# An antibody against an acidic phosphopantetheine-binding protein

An exposed isoleucine stands out among the aspartates and glutamates on one face of the target, a phosphopantetheine-binding protein from Alteromonadaceae. The binder was an antibody Fv covering that face. All structures and binding effects here were predicted by a model, and experiments might show otherwise.

Target sequence: MNNEQTLKTVITRLILEIAPEADIESLDPNEDFREELDLDSIDFMNLLEAVNLETGVTISESDYDQVNTLQSMIEYIESKK

Starting design: VH: QVQLQESGPGLVKPSETLSLTCTVSGFIDTNDELHWVRQAPGKGLEWLGVIIHRERTFYNTPFTSRLTISVDTSKNQFSLKLSSVTAADTAVYYCARITSSKKQHWGQGTLVTVSS VL: EIVLTQSPDFQSVTPKEKVTITCRASQSVKRFLHWYQQKPDQSPKLLIKHASKLESGIPSRFSGSGSGTDFTLTINSLEAEDAATYYCQQTYSLPFTFGQGTKLEIK

The predicted pose of the binder on its target:
């Protein structure tokens, strides 16, 4: 598994911990996962906190529009390591 | 069925602290969102704030200096304190719980009057 | 913060007619717009979540549409029990905000 596959597994696990009913299996990594999985701003902030705890990467509020998809979040985290 | 019940004084003097407790008949889960909403007489709904996982809180902008929301999971309770109240804080106060499955439970509301 | 403006503020309607209430957001909330019903002396009740998803137990005469900034709640064939105040709410951005409300009365 490369780093992108490992991060994909981590992020999807974190989403399911926050929103256990989320349909991760149907998610296109290039679609807006907040809308596809019905993750509101509280869910999103919980996810970003969990990502910070797991990876050490902080995603600032000014960058929220750069991490709207699973793929873009992976790329963001990779760029900050 | 999960039920929420607000409790606290119905009358508070100006400049004092309004204090309310919401009791949840079931367990408060780690992933629950625990909200306070108020409604001044004849007016609309106003979101006050929320307490979530690890006791993180988010407050509506006008209340950031006066509002404290806390939780006691051992008592299945969460609370609101609003300091330095004025007549403008007279309202019906609602507690609400949103579960991780997005079910919503609301209390019946309690009227708090701020008056001398 | 995101301001939600409802229209109309008040509407007097005849039973069995179609009612349309609108909610306009000051900036995009995507589909994170929800509709509540509140009857006198009662807590708010969720009707529609995420713009168009009917909450369990809500009659099918209620429907919602829209995304972004413009949203509509529709009541097809109004019933007397639908006399209430209706609120939109956004959860796209903290702080959460409500519209000012729309009061429906029966003629």

HC and LC mark the antibody's heavy and light chains, and residues without either label belong to the target. Numbering is sequential along each chain.

At the start, HC V50, HC I52 and LC F96 surrounded the isoleucine, I42. Basic side chains paired with D32, D38, D43 and E49, while the LC CDR3 backbone hydrogen-bonded to R34 and S41.

## HC CDR3 and the patches around P20 and R34

Round 1 tested HC E55->G + HC S100->R. The glutamate had no lasting contact, and the serine only grazed I18 and P20. The result was a predicted gain, and the pair entered the baseline. The arginine lay against P20 and hydrogen-bonded to the E17 backbone, while LC R31 gained a salt bridge to E35. Longer reach and a more positive charge may both have helped.

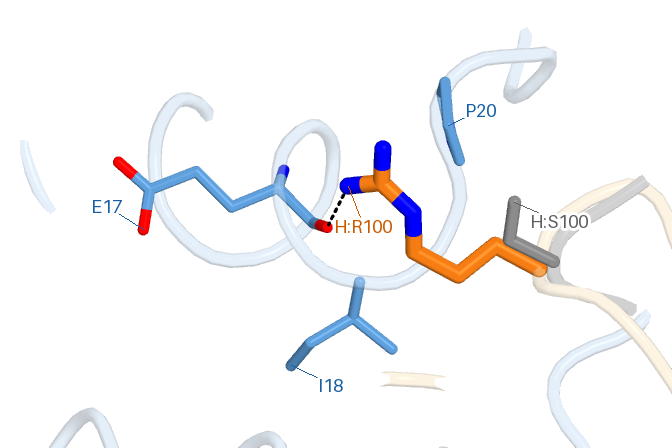
HC S100->R, with the old side chain gray, the new one orange, and target E17, I18 and P20 blue. These views use one predicted model apiece and draw its polar contacts as dashes; the discussion ignores those that don't recur across predictions.

Round 2 combined HC R56->L + HC R100->S + LC K30->S + LC Y92->D, replacing partners of E49, E17/P20, D32/E35 and R34, respectively. Computed binding went down, and the baseline stayed. LC D92 formed a salt bridge with R34, but the bridges to E49, D32 and E35 disappeared, probably outweighing it.

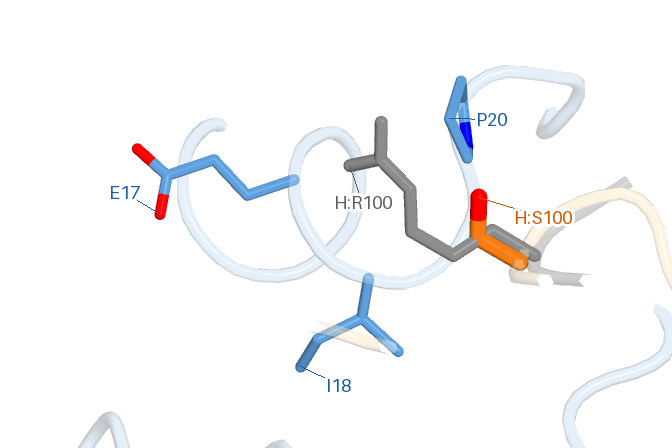
HC R100->S beside target E17, I18 and P20.

Round 3 introduced HC R100->Q + HC S101->Y + LC F32->Q + LC Y92->K. The HC pair had met E17, P20 and, faintly, E21. LC F32 had spanned R34, E35 and D38 through D40, and LC Y92 had rested on R34. The calculation strongly disfavored the set. Both new HC residues touched P20, but LC Q32 retained only D40, and LC K92 put a positive charge beside R34. Lost aromatic coverage and repulsion were plausible causes.

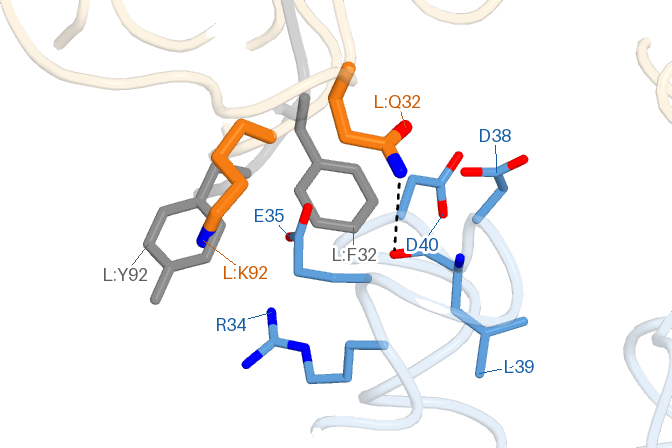
LC F32->Q + LC Y92->K with target R34, E35, D38, L39 and D40.

## The I42 helix and its acidic flanks

In round 4, HC E33->N + HC I52->L + HC F58->I + LC K30->S altered neighbors of I42, M45 and D32/E35. HC E33 had also sat near the like charges of D40 and D43. Computed binding was essentially unchanged, so nothing was kept. HC N33 hydrogen-bonded to N46 and the hydrophobic replacements held their partners, but HC R100 left E17 and P20 for I18. Gains and losses may have cancelled.

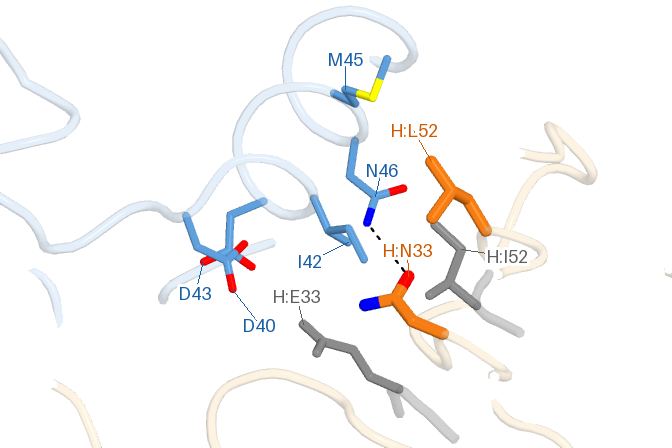
HC E33->N + HC I52->L near target D40, I42, D43, M45 and N46.

Round 5 tried HC R56->G + HC R100->S + LC T91->V + LC Y92->D, at positions contacting E49, E17/P20, D40/S41 and R34, respectively. A large predicted loss followed. The glycine made no stable contact, the serine only skimmed I18 and P20, and LC V91 lacked the backbone hydrogen bonds to S41. Pairing LC D92 with R34 again seemed too little compensation.

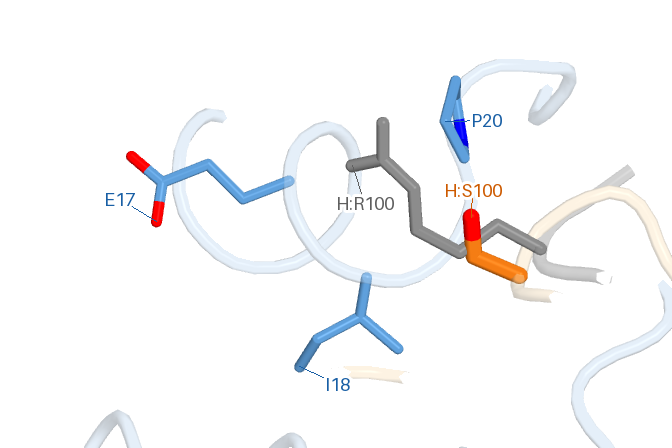
HC R100->S facing target E17, I18 and P20.

Round 6 paired HC I52->L + LC R31->K. The isoleucine had touched I42, and the arginine had formed a salt bridge with E35. The pair was predicted to weaken binding. Leucine still met I42, but lysine scarcely reached E35, and HC R54 lost its bridge to E49. Preserving charge apparently did not preserve the geometry of the ion pairs.

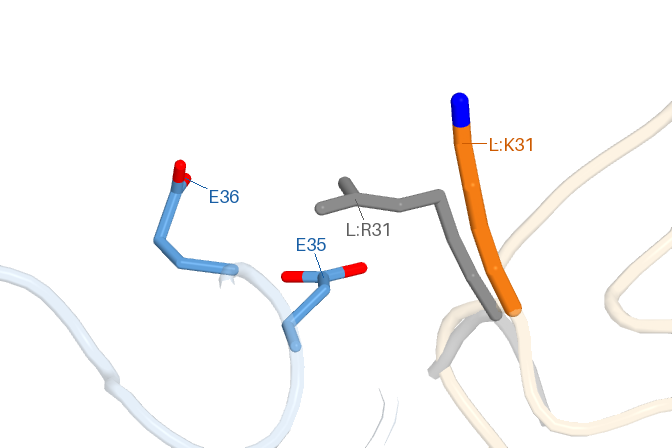
LC R31->K beside target E35 and E36.

Round 7 made HC F58->Q + HC R100->M + LC L94->I + LC F96->V. The arginine had engaged E17 and P20, while the others together covered I42 and M45. Computed binding fell sharply. HC Q58 kept M45 and hydrogen-bonded to E61, and HC M100 kept only P20. LC V96 and HC I52 both lost I42, suggesting that poorer enclosure of this side chain contributed.

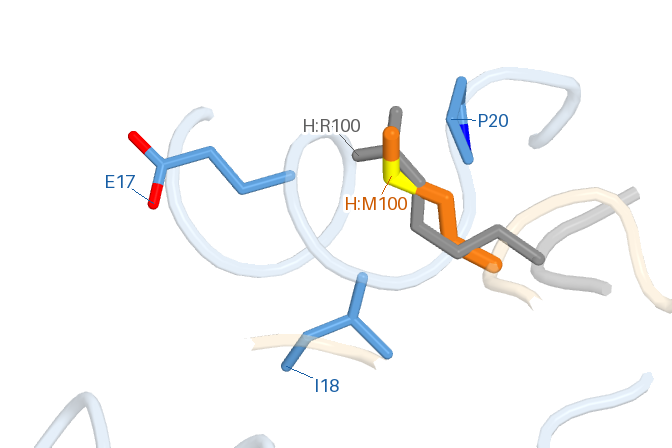
HC R100->M with target E17, I18 and P20.

Round 8 tested HC H35->I + LC F32->Q + LC H50->K + LC F96->H. HC H35 had brushed I42, LC F96 had pressed against it, and the other two had covered the loop around D38. The set was computed to be highly unfavorable. LC Q32 and LC K50 hydrogen-bonded to the D38 backbone, and LC H96 to S41. These bonds probably could not replace broad nonpolar contact, since polar groups must shed water to form them.

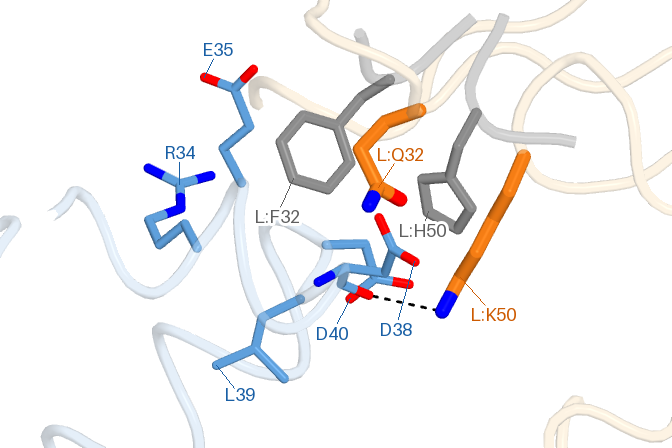
LC F32->Q + LC H50->K against target R34, E35, D38, L39 and D40.

Round 9, HC R54->S + LC K30->R, replaced salt-bridge partners of E49 and D32. It was predicted to weaken binding greatly. The serine hydrogen-bonded to E49, and the arginine bridged both D32 and E35, so local contacts did not explain so large a drop. Packing lost elsewhere, at I42, E35 and R34, suggested a wider shift in fit.

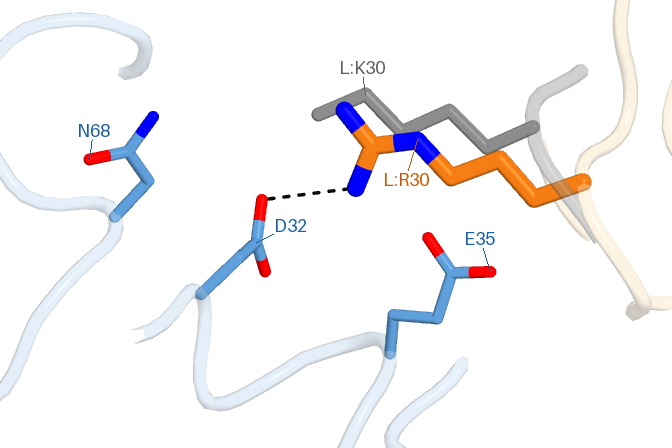
LC K30->R near target D32, E35 and N68.

## LC CDR3 around S41

Round 10 applied HC E33->N + LC F96->W to the baseline from round 1. Both old residues had touched I42, with the glutamate close to D40 and D43. Computed binding went up, and both mutations were carried forward. Tryptophan kept the I42 contact and added a hydrogen bond to S41, while asparagine removed a like charge. Either could have helped, although the asparagine had also appeared in the neutral round 4. Elsewhere, HC R54 gave up its E49 bridge and HC R100 changed partners.

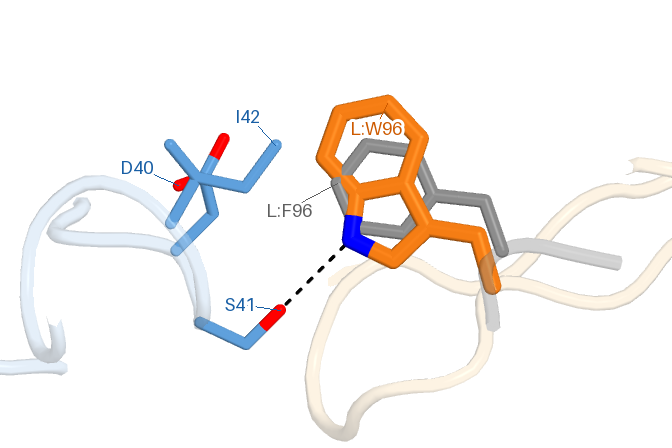
LC F96->W beside target D40, S41 and I42.

Round 11 combined HC V50->S + HC R56->I + LC Y92->S + LC L94->N. The first three had contacted I42, M45/E49 and R34, and the leucine had lain loosely near S41, I42 and M45. The calculation disfavored the set. LC N94 hydrogen-bonded to S41, but the serines offered less packing against I42 and R34, and HC I56 could not pair with the charge of E49. Those losses likely dominated.

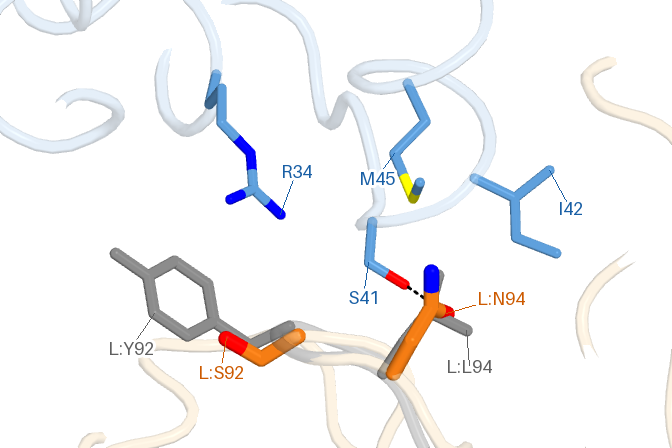
LC Y92->S + LC L94->N with target R34, S41, I42 and M45.

## The rim near E21, E35 and L53

Round 12 tried HC R100->K + LC K30->S. By then the arginine touched A19, bridged E21 and D43, and bonded to the L37 and D38 backbone, while the lysine bridged D32 and E35. Predicted binding hardly moved, and the baseline stood. HC K100 settled against I18 and P20, and LC S30 hydrogen-bonded to E35, suggesting that both sites allowed alternative contacts.

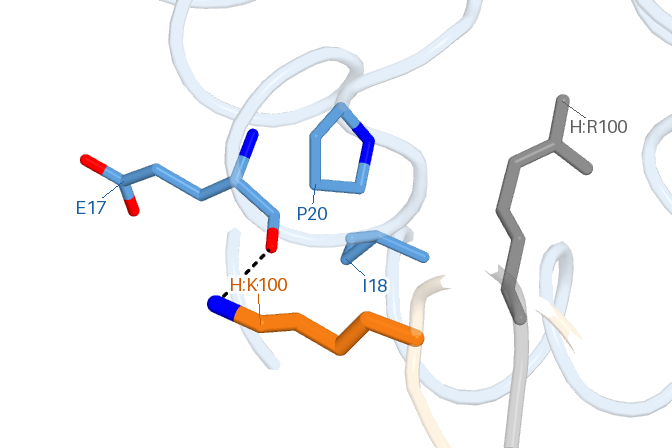
HC R100->K near target E17, I18 and P20, with the old binder overlaid on the new pose.

Round 13 introduced HC R54->T + LC T91->K. The arginine had leaned on L53, and the threonine's backbone had bonded to S41. The pair was computed to be roughly neutral and was not retained. HC T54 touched E49, and LC K91 preserved the S41 bonds that were lost with valine in round 5. Backbone placement may have mattered more there than side-chain identity.

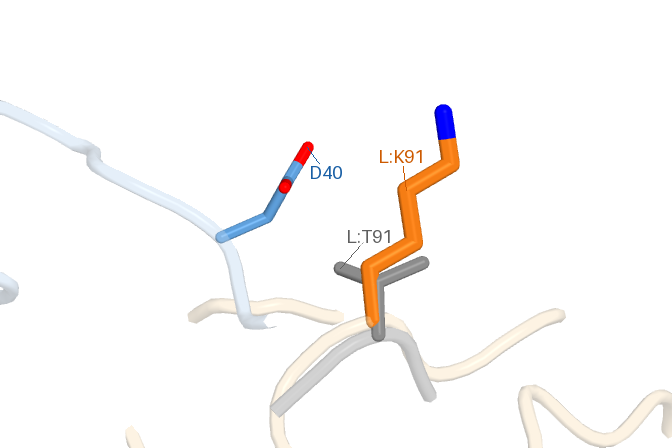
LC T91->K beside target D40.

Round 14, HC S101->R + LC R31->Y, changed residues in marginal contact with E21 and E35. Computed binding stayed level, and neither was kept. HC R101 formed a salt bridge with E21, perhaps too exposed to add much. Unlike in round 6, LC R31 had no E35 bridge to lose, which may explain why its replacement was tolerated.

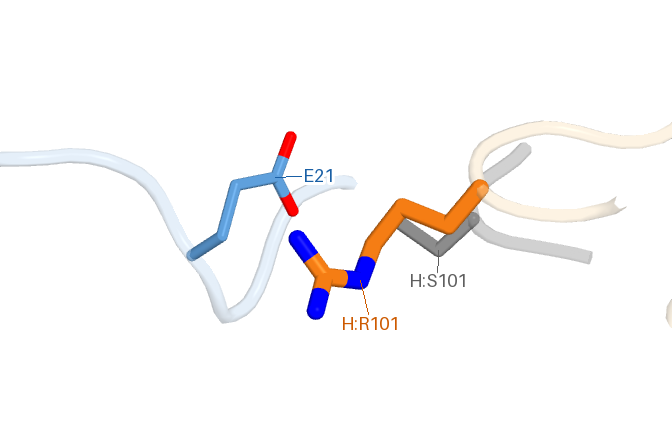
HC S101->R facing target E21.

Round 15 tested HC I28->L + HC H53->P + HC R54->L + HC S101->E. The isoleucine had no persistent contact, the histidine had grazed N46 and E49, the arginine had met L53, and the serine had brushed E21. The calculation favored the set, which became the baseline. HC L54 lay against E49 and L53, HC E101 touched E21, and HC N33 engaged I42 and N46. Leucine plausibly suited the nonpolar L53, and proline may have stiffened its loop, but no mutation was tested alone.

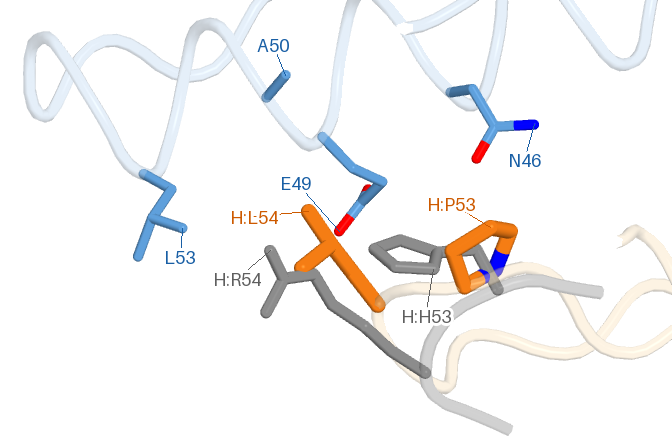
HC H53->P + HC R54->L with target N46, E49, A50 and L53.

## The whole interface

The round 15 design was the best overall, with a large predicted gain over the start and a confidently modelled interface. It carried HC I28->L + HC E33->N + HC H53->P + HC R54->L + HC E55->G + HC S100->R + HC S101->E + LC F96->W.

Final design: VH: QVQLQESGPGLVKPSETLSLTCTVSGFLDTNDNLHWVRQAPGKGLEWLGVIIPLGRTFYNTPFTSRLTISVDTSKNQFSLKLSSVTAADTAVYYCARITREKKQHWGQGTLVTVSS VL: EIVLTQSPDFQSVTPKEKVTITCRASQSVKRFLHWYQQKPDQSPKLLIKHASKLESGIPSRFSGSGSGTDFTLTINSLEAEDAATYYCQQTYSLPWTFGQGTKLEIK

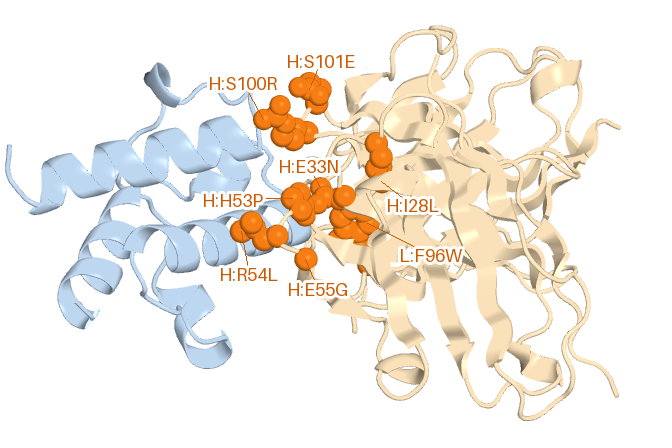
The final complex, with the target pale blue, the binder pale orange, and side chains that differ from the start as orange spheres.

Because mutations always came in groups, preferences at single positions remained inferences. The predictions favored a hydrophobic enclosure for I42, built from HC V50, LC L94 and a large aromatic at LC 96, with neutral HC N33 alongside and HC F58 covering M45. They also favored aromatics at LC 32 and LC 92 over the stretch from R34 to D40, and an LC 91 backbone positioned to bond with S41.

Around that core, the preferred designs had arginine at HC 56 for E49, a long basic side chain at HC 100 near E17 and P20, and leucine at HC 54 for L53. HC K102 and LC K53 paired with aspartates but were never varied. The calculations argued against shrinking the core side chains or making them polar, placing positive charge at LC 92 beside R34, and giving up established packing for an extra hydrogen bond or salt bridge.